Minibinder design against a Rhizobium/Agrobacterium polyketide cyclase

The target was a polyketide cyclase from the Rhizobium/Agrobacterium group, possibly a single domain of the protein.

Target sequence: MTHAAYALQIVREFDVPAEKLYKVWTTPERFGEWFCPLPWKVTQARADLRPGGESFVLMQGPEGETVPNAGVYLEVVPNRKLVFTDAYTAGWVPSAKPFMTGIIAFEDIGGGRSRYTATAVHWAEEDMIAHRDMGFEQGWGVVADQMAEIAKKM

Starting minibinder sequence: MRYFGLSEEEIERRFRVALEYVARRNGKDPDDPDLLDSDFEKEVLELSRSAGLTLQDALEAVRAYRERRR

Predicted starting complex, target first:
């Protein structure tokens, strides 16, 4: 049997310890520095780091446009793993239109370096194909590079 | 980098994939001239961002799409 049959993934190695990458992902007050570039900004961010805890980011555009990103954590392993999904919002309220579950793994590989593995898992093949064709690899790769630059300063 | 240096052609291609995907999952025709109401726009913007467009590139693509439709 296969696991993660409808999955997209990037893998990166960075010259920074896994702990610092995890810290960037778990410091919501700094999401605006890497999660969305200017002229958009993060006006609200919450990361309740526990199974069922809220994951929420509100982004605002230069003319007052608002875009929310909401979900819950499914698994939190300090310095090693985060799993989150948009299939629910806080209180285990089912979402109308889930898109993916994200699996972020952080691994020390020696010498103060780390391996970052970011996986998106989808419910159907067509969701995965659309995500791939929308630019998953480049987009998640650039975001990972931005995250790593922030981690180096922490 | 704070944003990607994608060509206008690549931005539009990625935007079109997102638009068609969101239209299909909402049971709508992607060629409907009234497709981009406020709620639909927000959904397209977030999905585009999560897939690899900046929010600003996606917003500009939405605006360009609206100007080209009949």
């Amino acid at each position: 049997m296969t696991h993660a049959a409808y999955a997209l993934q990037i893998v990166r190695e960075f010259d920074v310890p896994a702990e610092k990458l995890y810290k960037v992902w778990t410091t919501p007050e700094r999401f605006g520095e890497w999660f969305c570039p200017l002229p958009w900004k993060v006006t609200q961010a919450r990361a309740d780091l526990r199974p069922g805890g809220e994951s929420f980011v509100l982004m605002q555009g230069p003319e007052g446009e608002t875009v929310p990103n909401a979900g819950v954590y499914l698994e939190v392993v300090p310095n090693r793993k985060l799993v989150f999904t948009d299939a629910y919002t806080a209180g285990w309220v089912p979402s109308a239109k889930p898109f993916m579950t994200g699996i972020i793994a952080f691994e020390d590989i020696g010498g103060g370096r780390s391996r970052y593995t970011a996986t998106a898992v989808h419910w159907a093949e067509e969701d995965m194909i659309a995500h791939r064709d929308m630019g998953f690899e480049q987009g998640w790769g650039v975001v990972a590079d931005q995250m790593a630059e922030i981690a180096k300063k922490m | 980098m704070r944003y990607f240096g994608l060509s206008e052609e690549e931005i539009e291609r990625r935007f079109r994939v997102a638009l068609e995907y969101v239209a299909r999952r909402n049971g709508k025709d992607p060629d409907d001239p009234d497709l981009l109401d406020s709620d639909f726009e927000k959904e397209v913007l977030e999905l585009s961002r999560s897939a690899g467009l900046t929010l600003q590139d996606a917003l500009e693509a939405v605006r360009a799409y609206r100007e080209r439709r009949r």

All structures and effects on binding described here were computed predictions, not measurements.

Step 1. The binder's threonine 54, a loop residue resting against target Pro37, was mutated to proline. The variant was a much better predicted binder than the starting design and became the reference. Pro54 only grazed Pro37, and binder Tyr21 and Leu55 stopped packing on target Met134 and Val67, respectively. The contacts did not explain the gain, though proline restricts the backbone and may have steadied the loop leading into helix 3.

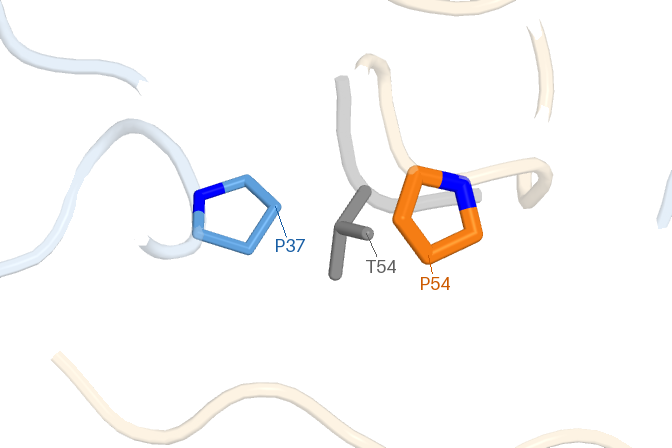
Threonine 54 to proline beside target Pro37, with the old side chain in gray, the new one in orange and the target in blue. Only one of the repeated predictions is pictured each time, with dashes for its possible hydrogen bonds; the text goes by what most predictions agree on, which may be fewer bonds.

Step 2. Two binder loop residues were mutated, arginine 2 to histidine and proline 54 to valine. The backbone of Arg2 had hydrogen-bonded to target Gln146, while Pro54 had lightly touched target Pro37. The pair ranked lower than the reference and was dropped. Val54 packed on Pro37, but His2 made no stable contact, and binder Gly52 lost a backbone hydrogen bond to target Met134. A looser loop without proline was a plausible cause, although His2 could also have contributed.

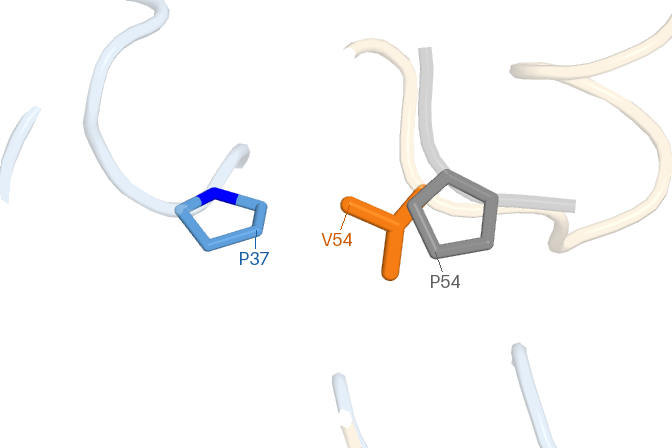
Proline 54 to valine, shown with target Pro37.

Step 3. In binder helix 3, glutamine 56 was mutated to leucine. The glutamine had lain against target Pro39, Trp40 and Pro62 and hydrogen-bonded to Trp40. The mutation was predicted to impair binding severely and was discarded. Leu56 packed on target Trp40 and Met59 but could not form the hydrogen bond, and contacts with target Lys97, Val67 and Met134 were lost elsewhere. The polar amide probably helped position the binder in a way that hydrophobic packing could not.

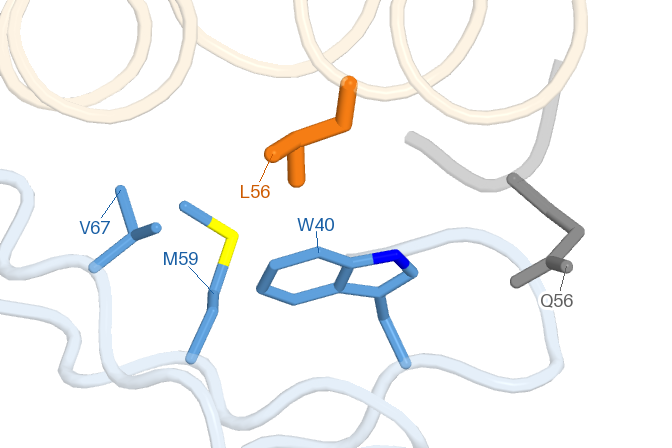
Glutamine 56 to leucine with target Trp40, Met59 and Val67, the old binder superimposed on the new pose.

Step 4. The binder mutations were arginine 25 to asparagine and glycine 52 to glutamate. From helix 1, Arg25 had packed on target Lys97 and hydrogen-bonded to the backbone of Lys97 and Pro98. Gly52, in a loop, had shared a backbone hydrogen bond with target Met134. This variant ranked far lower and was rejected. It had no reliably predicted binding position. Asparagine may have been too short to reach the target loop, or glutamate may have crowded a turn suited to glycine.

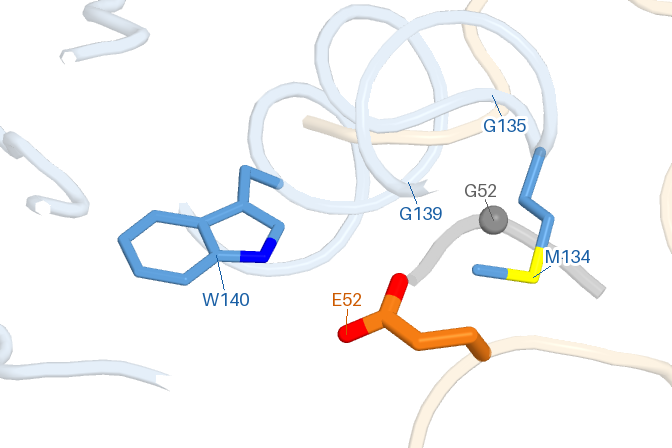
Glycine 52 to glutamate near target Met134, Gly135, Gly139 and Trp140, with the variant overlaid on the earlier design's pose.

Step 5. Binder leucine 6, a loop residue that brushed target Gln138, was mutated to alanine, along with alanine 18 to aspartate in helix 1. Ala18 had packed on target Met134. The result was a far poorer predicted binder, and the reference stood. The model could not place it on the target with confidence. A charge pressed against the nonpolar methionine seemed the likelier cause, though the loss of leucine was not tested separately.

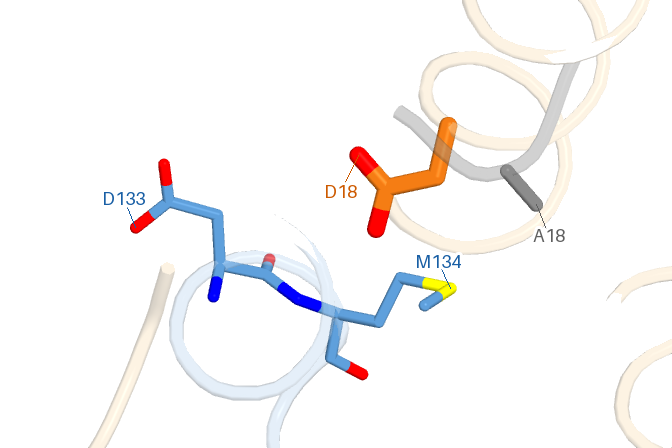
Alanine 18 to aspartate near target Asp133 and Met134, with the variant overlaid on the earlier design's pose.

Step 6. Binder helix 2 received phenylalanine 40 to asparagine and glutamate 46 to arginine. Phe40 had made no lasting target contact, and Glu46 had skimmed target Val67 and Pro68. Together they were predicted to improve binding, and both entered the reference. Arg46 packed on target Val67 and Asn69 and formed a salt bridge with target Asp86, while Asn40 lightly touched target Lys97. Binder Lys42 also gained hydrogen bonds to target Thr66. A positive charge within reach of Asp86 may have helped, but neither mutation was isolated.

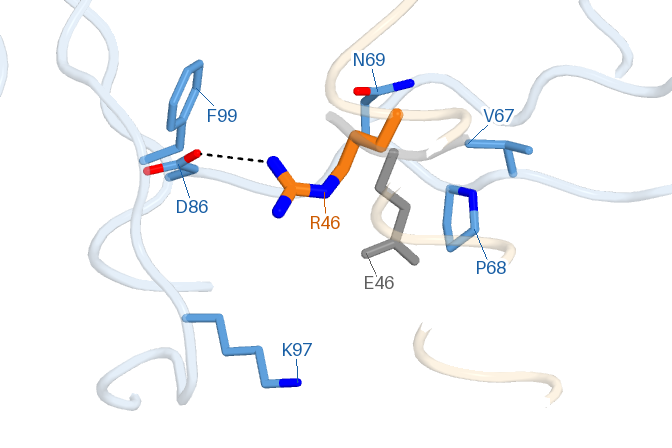
Glutamate 46 to arginine among target Val67, Pro68, Asn69, Asp86, Lys97 and Phe99.

Step 7. Lysine 42 in binder helix 2, which had hydrogen-bonded to the side chain and backbone of target Thr66, was mutated to valine. The variant ranked lower and was not kept. Val42 only brushed target Thr66 and Pro68. The missing bonds need not have been the whole cause, since a branched, nonpolar side chain may itself have suited this helical position beside a polar residue poorly.

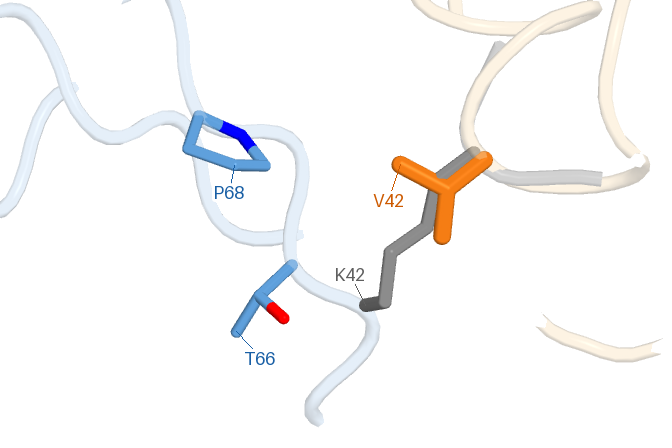
Lysine 42 to valine, shown with target Thr66 and Pro68.

Step 8. The binder's serine 48 was mutated to methionine in helix 2, and leucine 53 to methionine in the following loop. Ser48 had no consistent target contact, and Leu53 had grazed target Met134. The double mutant was a better predicted binder and replaced the reference. Both methionines touched Met134 only lightly. Binder Ser50 and Leu55 regained packing on target Phe99 and Val67, respectively, while a few contacts lapsed, including the Gly52 backbone bond. Any benefit was probably indirect, through how the helices settled, and could not be assigned to either mutation.

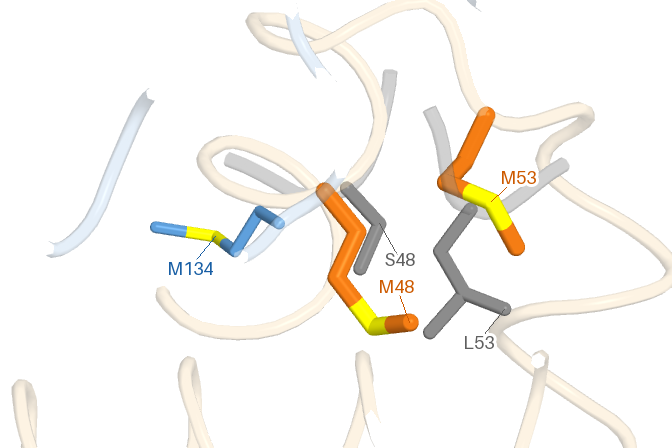
Leucine 53 to methionine and serine 48 to methionine around target Met134.

Step 9. In binder helix 1, arginine 13 was mutated to glutamine and arginine 14 to alanine. Arg13 had hydrogen-bonded to the backbone of target Asp133, and Arg14 had packed on target Met134 and Gly135 and hydrogen-bonded to Gln138. The variant ranked about level with the reference, which was retained. Gln13 preserved the backbone bond and Ala14 still met Met134, suggesting that the long charged side chains were dispensable. Binder Glu43 lost its salt bridge to target Lys97, whose backbone gained a bond from binder Arg46.

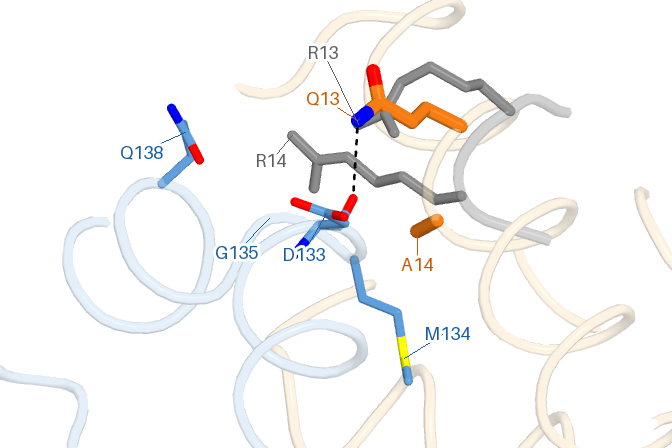
Arginine 14 to alanine and arginine 13 to glutamine with target Asp133, Met134, Gly135 and Gln138.

Step 10. Glutamate 43 to arginine and methionine 48 to arginine were combined in binder helix 2. Glu43 had formed a salt bridge with target Lys97, and Met48 had sat at the edge of target Met134. Binding was predicted to be greatly impaired, so neither was carried forward. Arg43 lay against Lys97, while Arg48 made only marginal contact with Met134. Since step 9 had lost the salt bridge without cost, repulsion from the lysine or a poorly accommodated Arg48 was the likelier explanation.

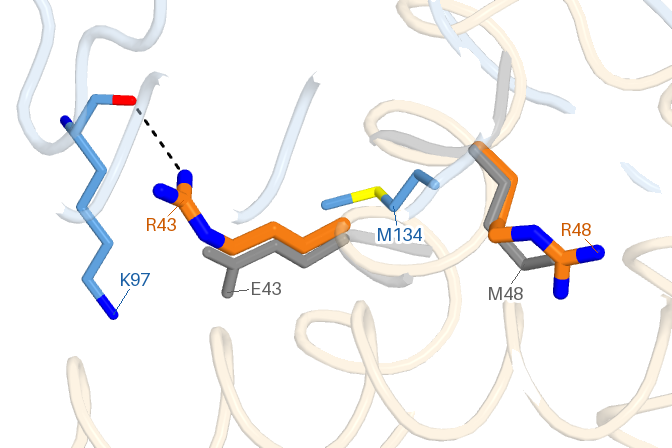
Glutamate 43 to arginine and methionine 48 to arginine with target Lys97 and Met134.

Step 11. The binder mutations were valine 17 to leucine in helix 1 and leucine 47 to valine in helix 2. Val17 had packed on target Ala130, Asp133 and Met134, and Leu47 on target Phe99 and Met134. The pair ranked far below the reference and was set aside. Val47 kept both partners, but Leu17 lost Ala130. Binder Ala18 also left Met134, and binder Tyr21 lost its hydrogen bond to target Asp127. Side-chain size seemed to matter here, with either a bulkier residue displacing helix 1 or a smaller one loosening the packing.

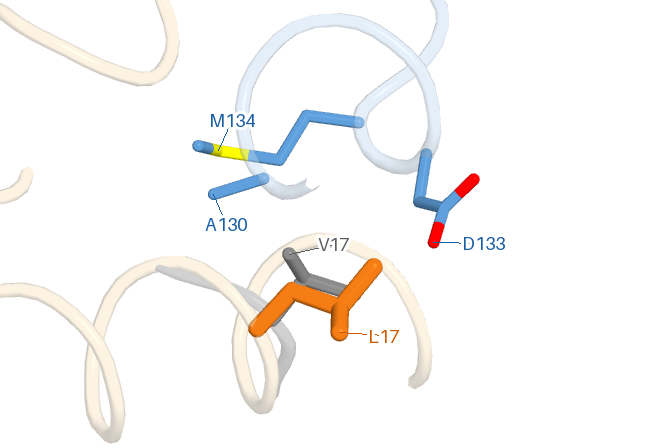
Valine 17 to leucine against target Ala130, Asp133 and Met134.

Step 12. Binder lysine 42, hydrogen-bonded to target Thr66, was mutated to asparagine, and methionine 48, grazing target Met134, to histidine. Predicted binding was essentially unchanged, and the reference stayed. Asn42 made only glancing contacts with target Thr66, Val67 and Pro68, and His48 brushed Met134. The Thr66 bond thus appeared optional, and the result of step 7 may have owed more to valine itself.

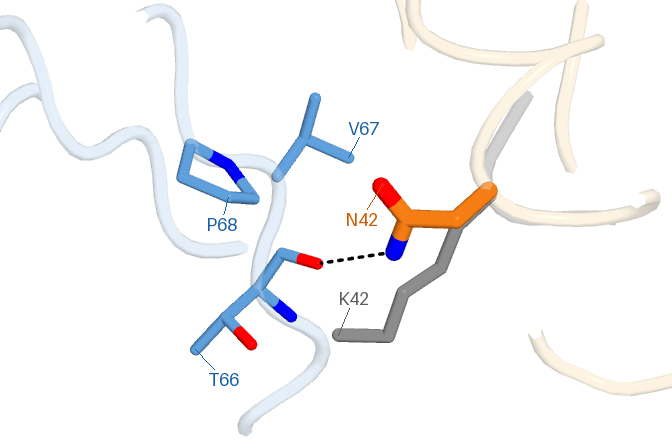
Lysine 42 to asparagine beside target Thr66, Val67 and Pro68.

Step 13. Tyrosine 21 to methionine in binder helix 1 was paired with methionine 48 to glutamate. Tyr21 had packed on target Phe99, Asp127 and Ala130 and hydrogen-bonded to Asp127, while Met48 had just reached target Met134. The variant was a comparable predicted binder and was not adopted. Met21 still packed on Phe99 and Asp127, and Glu48 remained peripheral. Nonpolar bulk at position 21 may have sufficed, perhaps helped by new contacts from binder Met1, Arg14 and Arg24.

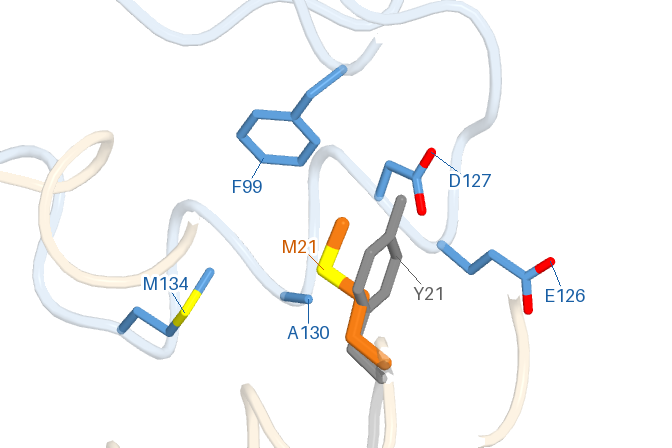
Tyrosine 21 to methionine with target Phe99, Glu126, Asp127, Ala130 and Met134.

Step 14. In binder helix 2, leucine 47 was mutated to valine and alanine 51 to glutamate. Both had packed on target Met134, and Leu47 also on target Phe99. This much poorer predicted binder was discarded. No dependable bound arrangement emerged. Glutamate probably forced bulk and charge into a tight nonpolar site, although Val47, also present in step 11, may have shared the blame.

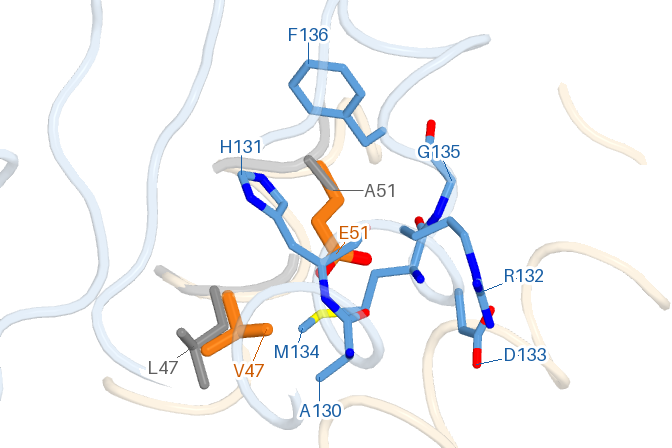
Alanine 51 to glutamate and leucine 47 to valine near target Ala130 through Phe136, with the variant overlaid on the earlier design's pose.

Step 15. Binder alanine 51, which sat against target Met134, was mutated to lysine on its own. The variant ranked far lower, leaving the reference in place. Its position on the target was again uncertain. Taken with step 14, this suggested that the site had no room for a long side chain of either charge.

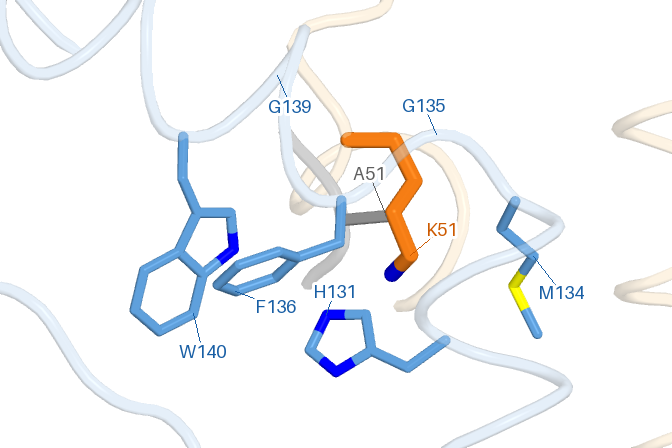
Alanine 51 to lysine among target His131, Met134, Gly135, Phe136, Gly139 and Trp140.

Step 16. Asparagine 26 in binder helix 1, a hydrogen-bond partner of target Lys97, was mutated to aspartate. The ranking hardly moved, and the mutation was not kept. Asp26 made little contact with Lys97 despite its complementary charge. Binder Glu43 lost its salt bridge to that lysine, while binder Arg46 bonded to the lysine's backbone. Polar partners around this flexible side chain appeared largely interchangeable.

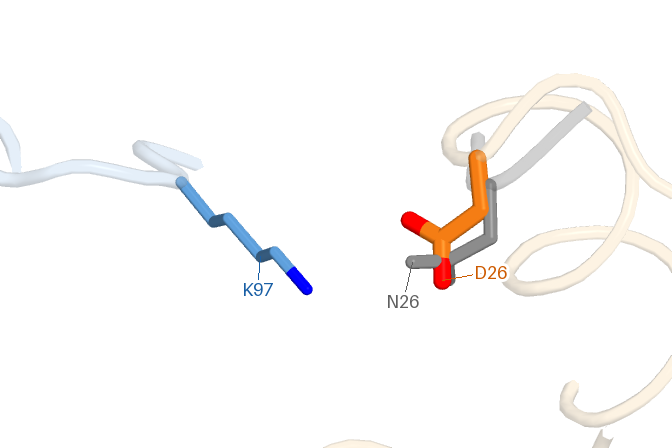
Asparagine 26 to aspartate, shown with target Lys97.

Step 17. Binder helix 3 received glutamine 56 to arginine and arginine 63 to glutamate. Gln56 had packed on target Pro39 and Trp40 and hydrogen-bonded to Trp40, and Arg63 had formed salt bridges with target Glu63 and Glu65. The mutations were predicted to impair binding and were dropped. Arg56 retained only Pro39, and the binder's new glutamate lay close to the like charge of target Glu65. Either that repulsion or the missing Trp40 bond, also lost in step 3, could have accounted for the decline.

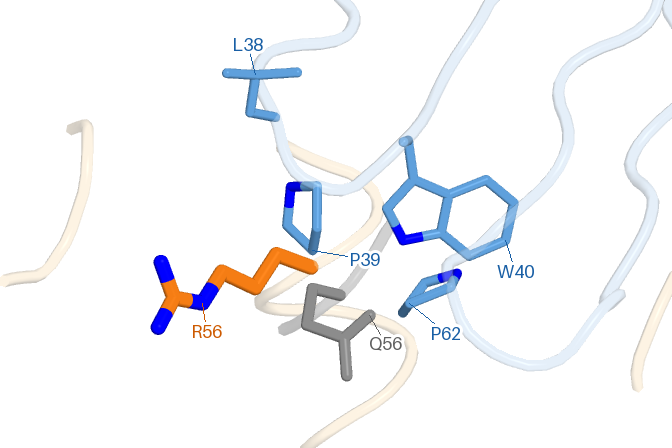
Glutamine 56 to arginine near target Leu38, Pro39, Trp40 and Pro62.

The best design was the reference from step 8, a much better predicted binder than the start, with a confidently modelled interface. It carried phenylalanine 40 to asparagine, glutamate 46 to arginine, serine 48 to methionine, leucine 53 to methionine and threonine 54 to proline.

Final sequence: MRYFGLSEEEIERRFRVALEYVARRNGKDPDDPDLLDSDNEKEVLRLMRSAGMPLQDALEAVRAYRERRR

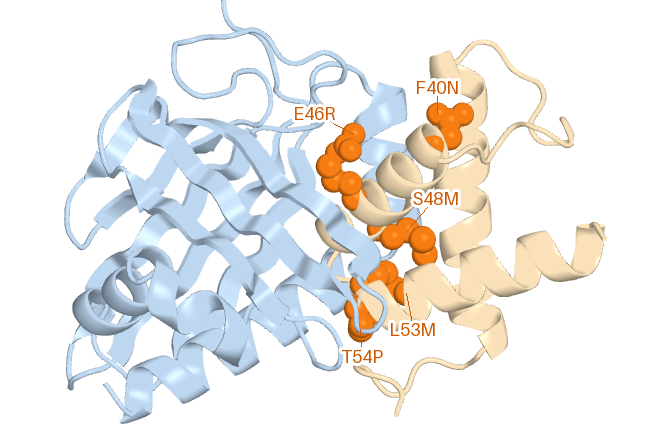
The final complex, with the target in pale blue, the binder in pale orange and side chains differing from the start as orange spheres.

Overall, the predictions favored a close nonpolar fit around target Met134 and Phe99, supplied by binder Val17, Ala18, Leu47 and Ala51, with tyrosine or methionine at position 21. On the target's other patch, they favored binder Leu55 against Trp40, Met59 and Val67, binder Gln56 bonded to Trp40, and binder Arg63 facing Glu63 and Glu65. Proline at binder position 54 gave the clearest single gain. The other four retained mutations helped as pairs, though none made a prominent contact in the final model. Binder positions 13, 14, 26 and 48 appeared more tolerant.

The predictions argued most directly against lysine at binder position 51, leucine at 56 and valine at 42. Paired mutations also suggested avoiding acidic residues at binder positions 18, 51 and 52, resizing 17 or 47, shortening Arg25, and placing like charges opposite target Lys97 or Glu65.